Designing a minibinder against large ribosomal subunit protein bL9

The starting design is a 94-residue helical minibinder that lies with its second helix against the target, large ribosomal subunit protein bL9 from Candidatus Coatesbacteria. All structures here are modeled, and every effect on binding is a computed estimate that no experiment has checked.

Target sequence: MNVILIQDVDKLGKRGDVVTVSDGYARNYLLPRKMAKRATPSNIEAYKREAHLEEKRAQKQIERAKIIRDGLRDVVLNFKMKAGDDGKLFGSITTKDISEELANLGHKIDKHRIKLYEPIRNTGSYNVEVELAGDIRVTLPVIVVKE

Starting design: SDGEMSEEERERLARVRAAAEEVDDYLTDPSIPLAARILIAFLDEALDEMAASGATSEQWREAESLAERIIRILRGRSPEAADDFREILRLLRS

This is the structural model for those sequences.
């Protein structure tokens, strides 16, 4: 029986391969576990269409991320915070606070894309990384000054 | 239902997304101002999120706001592109 693999299968092939297997192996293992489909012309064409759409979506996400990165390249975030004379903030600056400030500047960046090792608790200058898609990243300067 | 779109909303979103897809090349077009290309990227992302998880009234309004801002940037610089986003805005409001 000819089957198209819809996932990688050890010692048999990779996702998208059309392989010949025994009817028993197909009917009793691969097909019931949804690890493969019968390699009909219809199933092969459906797989190819879905694989093409996945690639197109991934490429579109990368292109969007590059555009967003370029828009963020010159952004500097400024926070004016209540602090003691030693520079310790009365509170802290979190990824939520950074996300909200970016939104105020017209950049909608979800807080989980903002990489902050720990909340900022002191005045100073910080470099905060934003992960966009794939390997696309941008570093944002964050300046925290005493009110 | 919670977060489920009606069939009418689903069809409207599909029409909007198809129109946005027809002008995808603006994202990488150097004749389009960077400020507009950034907003186009956010609009496309918002439309994908609405399609994936259902669309709230706030998400529809956000998409309209993005389209209006794109038009405002383009109308004096790229009139043909501005017209394409006016069509997208019309579909968002339908």
């Amino acid at each position: 029986m000819n089957v198209i693999l819809i996932q990688d299968v050890d010692k048999l092939g990779k996702r998208g391969d059309v392989v010949t297997v025994s009817d028993g192996y197909a009917r009793n293992y691969l097909l019931p576990r949804k690890m493969a489909k019968r390699a009909t012309p219809s199933n092969i064409e459906a797989y190819k269409r879905e694989a093409h759409l996945e690639e197109k979506r991934a490429q579109k996400q990368i292109e969007r991320a590059k555009i967003i990165r370029d828009g963020l390249r010159d952004v500097v975030l400024n926070f004016k915070m209540k602090a003691g004379d030693d520079g310790k903030l009365f509170g802290s600056i979190t990824t939520k606070d950074i996300s909200e400030e970016l939104a105020n500047l017209g950049h909608k960046i979800d807080k989980h894309r903002i990489k902050l090792y720990e909340p900022i608790r002191n005045t100073g200058s910080y470099n905060v990384e934003v992960e966009l898609a794939g390997d696309i990243r941008v570093t944002l300067p964050v300046i925290v000054v005493k009110e | 239902s919670d977060g489920e779109m009606s069939e009418e909303e689903r069809e409207r979103l599909a029409r909007v997304r198809a129109a946005a897809e027809e002008v995808d090349d603006y994202l990488t077009d150097p004749s389009i101002p960077l400020a507009a290309r950034i907003l186009i990227a956010f609009l496309d992302e918002a439309l994908d999120e609405m399609a994936a998880s259902g669309a709230t009234s706030e998400q529809w309004r956000e998409a309209e706001s993005l389209a209006e801002r794109i038009i405002r940037i383009l109308r004096g610089r790229s009139p043909e592109a501005a017209d394409d986003f006016r069509e997208i805005l019309r579909l968002l409001r339908s």

On the binder's second helix, I38, A41 and F42 rest against a patch formed by the target's R64, I67, I68, G71, H107 and K108. Around them, acidic binder residues form salt bridges with basic target residues: E21 with K56, D24 with K60, E45 with R113, D48 with R64 and E62 with K108. Each trial makes one change to the binder and is compared with the best design so far.

What does E45D do to the binder's second helix, where E45 forms a salt bridge with the target's R113? The calculation disfavors it, and the change is dropped. The model no longer places the binder with confidence, so there are no new contacts to read. Aspartate keeps the charge but is one carbon shorter, and it may fall short of the arginine.

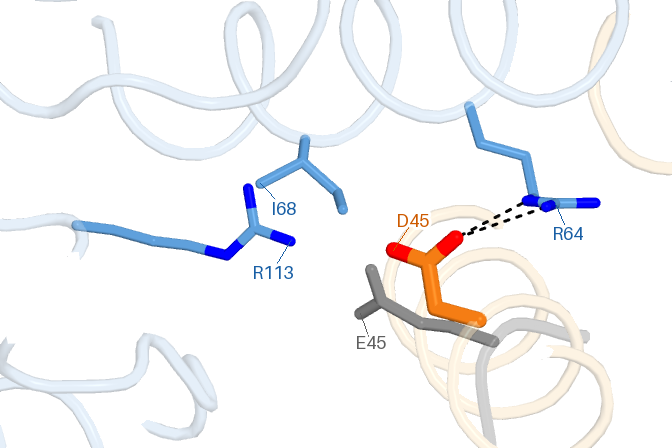
E45D beside the target's R64, I68 and R113, with the old side chain in gray, the new one in orange and target residues in blue. The close-ups each come from a single predicted structure, whose polar contacts are dashed; the text counts only contacts that most of the models share.

What about the same shortening on the third helix, E62D, where the glutamate lies against the target's K108 and pairs with its charge? The calculation has no real preference, so E62 stays. Aspartate keeps the salt bridge but loses the packing, while the binder's F42 picks up contact with the target's I109. The flexible lysine can probably reach either acid.

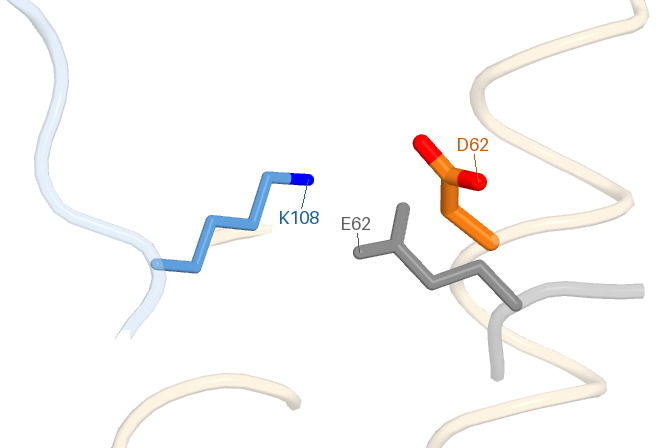
E62D with the target's K108.

How does L27I fare on the first helix, where the leucine only grazes the target's I67? It is disfavored and set aside. The predicted pose becomes uncertain, which so faint a contact does little to explain. Isoleucine branches close to the backbone and may fit less well among the binder's own helices.

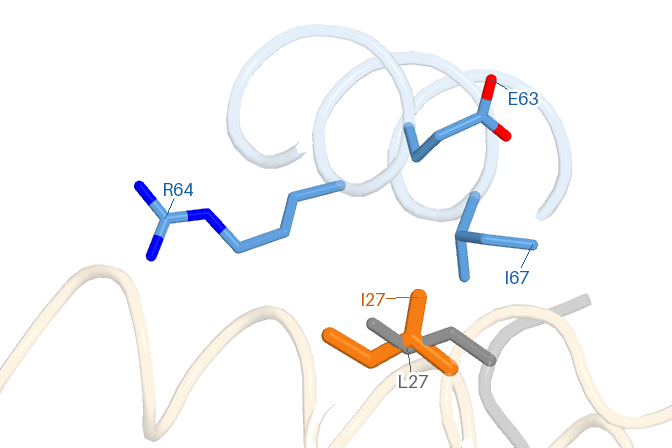
L27I near the target's E63, R64 and I67.

What happens with D44T, replacing a second-helix aspartate that leans on the target's K60 and R64? The result is about even, and D44 remains. Threonine makes a hydrogen bond to R64, and the binder's F42 again gains contact with the target's I109. A small neutral polar group seems to serve here about as well as an acid.

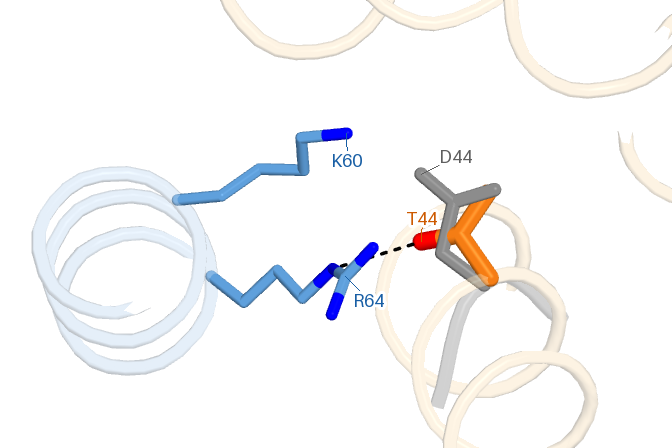
D44T with the target's K60 and R64.

What comes of L66F, at a third-helix leucine that has no lasting contact with the target? The calculation favors it, and it becomes the best design so far. The phenylalanine settles against the target's K108. A lysine has a long hydrocarbon stem beneath its charge, and the ring probably covers a part of it that leucine could not.

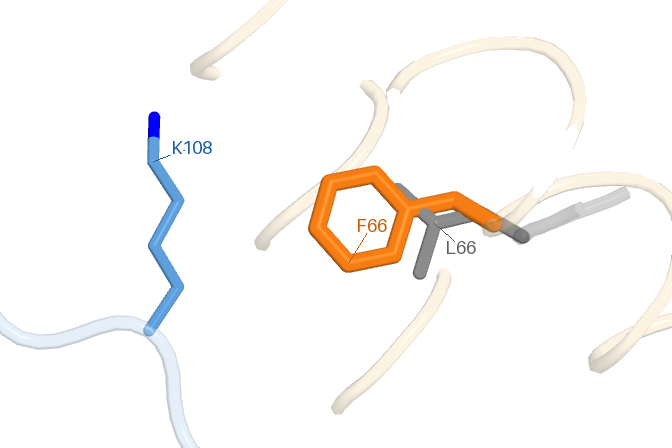
L66F with the target's K108.

How does the second helix take I38F, given that I38 now sits against the target's G71 and H107? This change is strongly disfavored, and the isoleucine stays. No reliable pose emerges. Because glycine has no side chain, position 38 lies close to the target's helix backbone, where there is probably too little room for a ring.

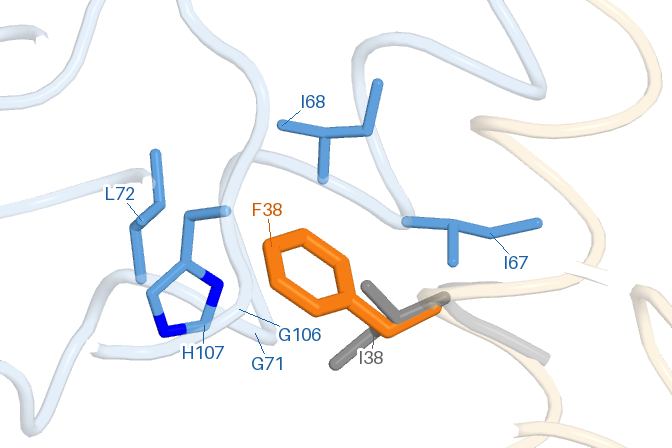
I38F among the target's I67, I68, G71, L72, G106 and H107.

What follows from D24G, which removes a first-helix side chain that touches the target's K60 and forms a salt bridge with it? The calculation is largely indifferent, and D24 is retained. Glycine makes no stable contact with the target. The lost charge pair probably contributes little, as is common for salt bridges exposed to water.

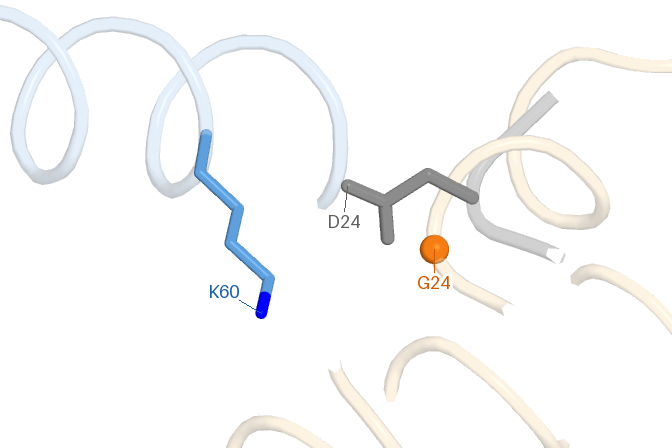
D24G with the target's K60.

What if I38R puts a long, charged side chain where isoleucine meets the target's G71 and H107? The calculation comes down heavily against it, so it is discarded. The binder's placement again becomes uncertain. Arginine likely crowds the same space as phenylalanine, and it also brings positive charge to a target surface already rich in it.

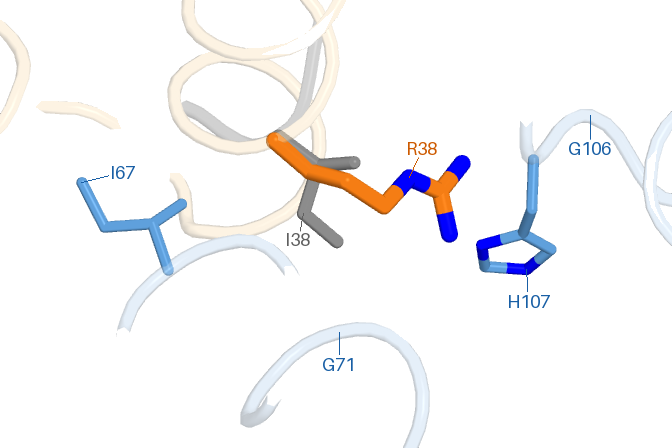
I38R near the target's I67, G71, G106 and H107.

What is the effect of F42Y, on the second-helix ring that rests against the target's I68, H107 and K108? It is favored, and joins L66F in the best design so far. Tyrosine preserves that packing and adds a hydrogen bond to H107, although the binder's E62 loses its salt bridge to K108. The added hydroxyl is the likely benefit, supplying a polar link without giving up the ring.

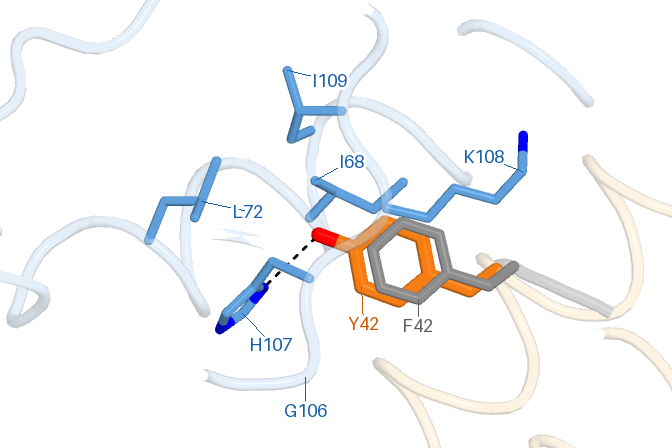
F42Y among the target's I68, L72, G106, H107, K108 and I109.

Does anything shift with V23A, at a first-helix valine that keeps no regular contact with the target? The predicted binding is essentially unchanged, and V23 stays. Alanine makes no regular contact either, so this position appears to lie outside the interface.

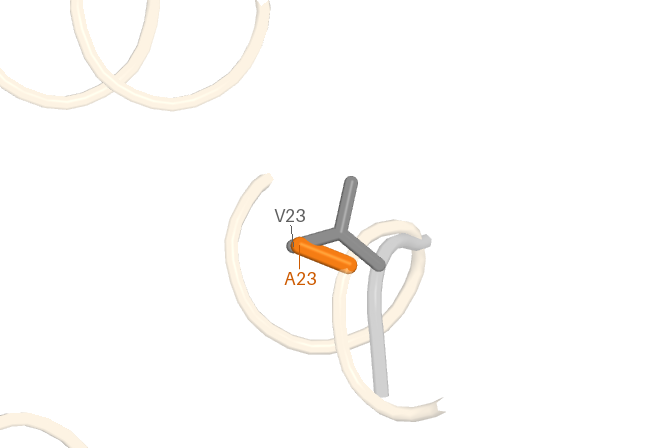
V23A, with no target residue near enough to be drawn.

How does Y42M compare, when the tyrosine touches the target's I68, H107 and K108 and hydrogen-bonds to H107? It is strongly disfavored by the calculation and goes no further. Methionine holds on to H107 alone, without the hydrogen bond. The binder's D44 gains a backbone hydrogen bond with the target's R64, and the E62 salt bridge to K108 returns, but these do not make up the loss. A flexible chain apparently cannot span this site as a broad ring does.

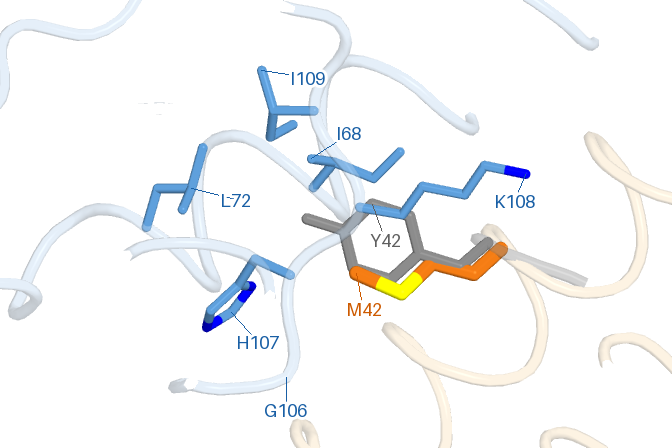
Y42M among the target's I68, L72, G106, H107, K108 and I109.

What does D48E bring to the second helix, where the aspartate forms a salt bridge with the target's R64? The calculation rates the two about equally, leaving D48 in place. Glutamate makes the same bridge, which suggests that this arginine can accommodate an acid of either length.

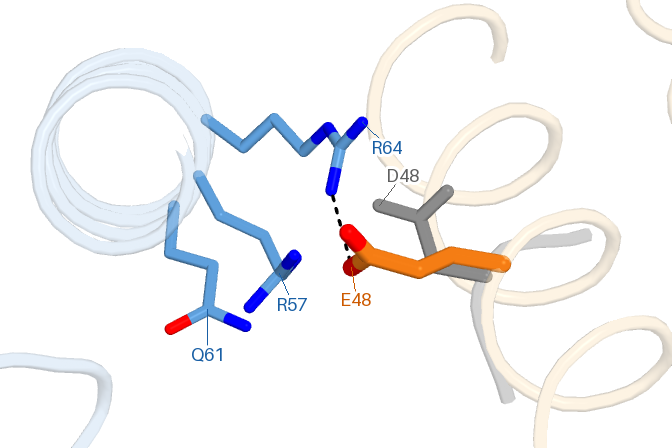
D48E near the target's R57, Q61 and R64.

And F66W, which enlarges the third-helix ring lying on the target's K108? It is neither favored nor disfavored, so phenylalanine is kept. Tryptophan lies on the same lysine, and the binder's E62 recovers its salt bridge there. Either aromatic seems able to cover K108, with no evident return on the extra size.

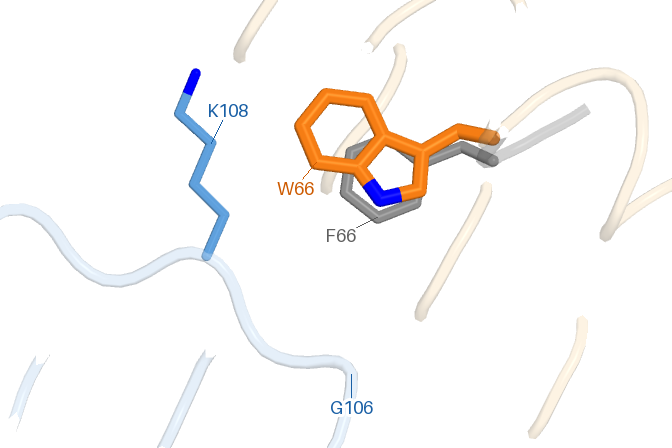
F66W with the target's G106 and K108.

Where does I38V lead, trimming one carbon from an isoleucine that at this stage contacts the target's I67 and G71? The calculation favors it, and it is carried forward with L66F and F42Y. Valine touches I67 but no longer G71. Elsewhere, the binder's T28 meets the target's E63, its L34 meets D70, and its E62 bridges to K108 again. A close approach of like charges, between the binder's E49 and the target's D110, also disappears. The smaller side chain may let the whole binder settle more comfortably, which fits the poor showing of both larger residues here.

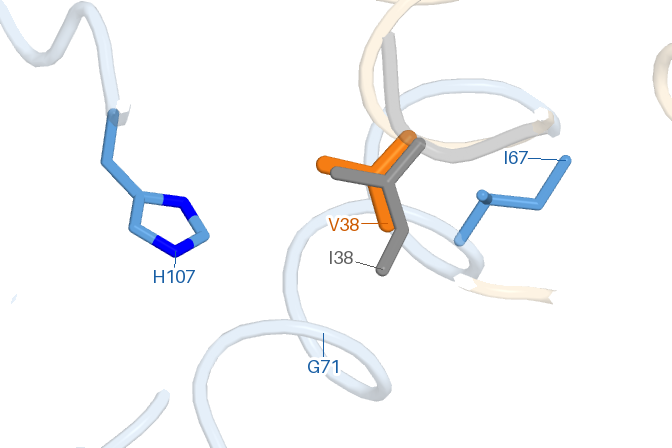
I38V with the target's I67, G71 and H107.

What does Y42I make of the site where tyrosine packs with the target's I68, H107 and K108 and hydrogen-bonds to the histidine? The change is disfavored by a wide margin, and tyrosine remains. Isoleucine keeps I68 and K108 but loses H107 entirely, and the binder's E62 no longer packs against K108. As with methionine, only part of the site is covered, so hydrophobic character alone seems insufficient.

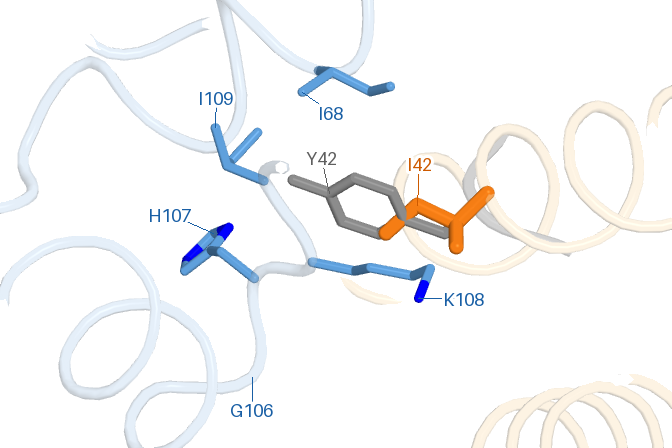
Y42I among the target's I68, G106, H107, K108 and I109.

How does A46T turn out, at a second-helix alanine that just brushes the target's K108? The calculation sees little difference, and A46 stays. Threonine adds a hydrogen bond to K108, but the bond may do little more than replace one the lysine would make with water.

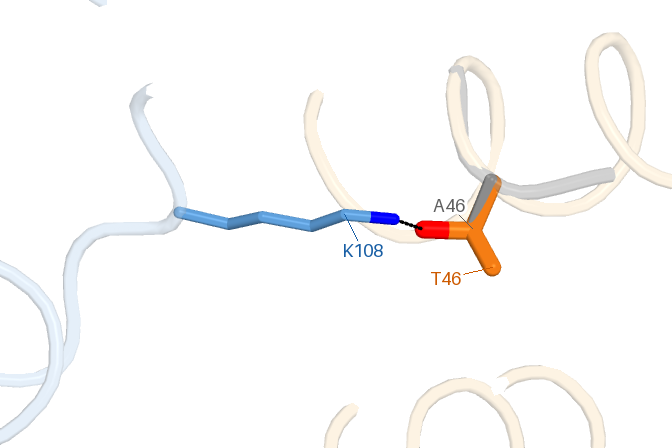
A46T with the target's K108.

The best design overall is L66F/F42Y/I38V, which the calculation strongly favors over the starting design and models with a confident interface.

Final design: SDGEMSEEERERLARVRAAAEEVDDYLTDPSIPLAARVLIAYLDEALDEMAASGATSEQWREAESFAERIIRILRGRSPEAADDFREILRLLRS

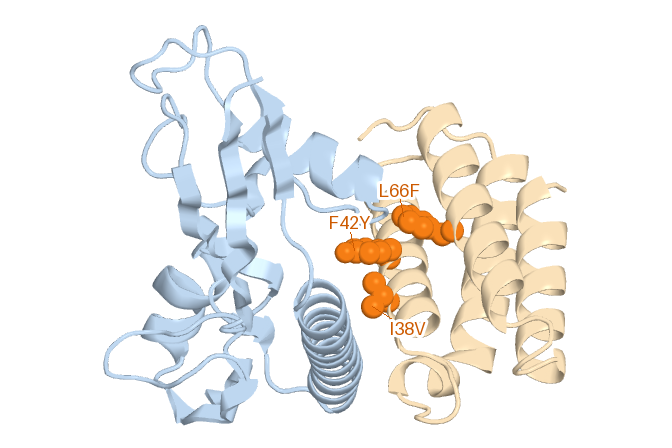
The whole final complex, with the target in pale blue, the binder in pale orange and the side chains that differ from the start as orange spheres.

What, then, does this target want from a binder? The predictions favor a helix fitted closely against the target's I67 and I68 and the loop carrying H107 and K108. Binder position 42 does best with an aromatic ring, and tyrosine, which can also hydrogen-bond to H107, is preferred to phenylalanine. Position 38 calls for a small hydrophobic residue, with valine ahead of isoleucine. At position 66, phenylalanine or tryptophan provides a face for the target's K108 to lie on. The binder's A41 sits against R64 and I68, while its L27, T28 and L34 extend the contact along the target helix at I67, E63 and D70.

Around this center, the modeled binder answers the target's positive charges with acids: D48 pairs with R64, and E49 and E62 pair with K108. The binder's R69 also hydrogen-bonds to the backbone of the target's G106. These surrounding positions look more forgiving, since either acid serves at 48 and 62, and the changes tried at 24, 44 and 46 make little difference even when a polar contact is gained or lost.

The predictions argue most strongly against bulky or long, positively charged side chains at 38, and against giving up the ring at 42. They also favor keeping leucine over isoleucine at 27 and glutamate over aspartate at 45, although both were tested only in the starting design, and the E45 salt bridge to the target's R113 is not among the final contacts.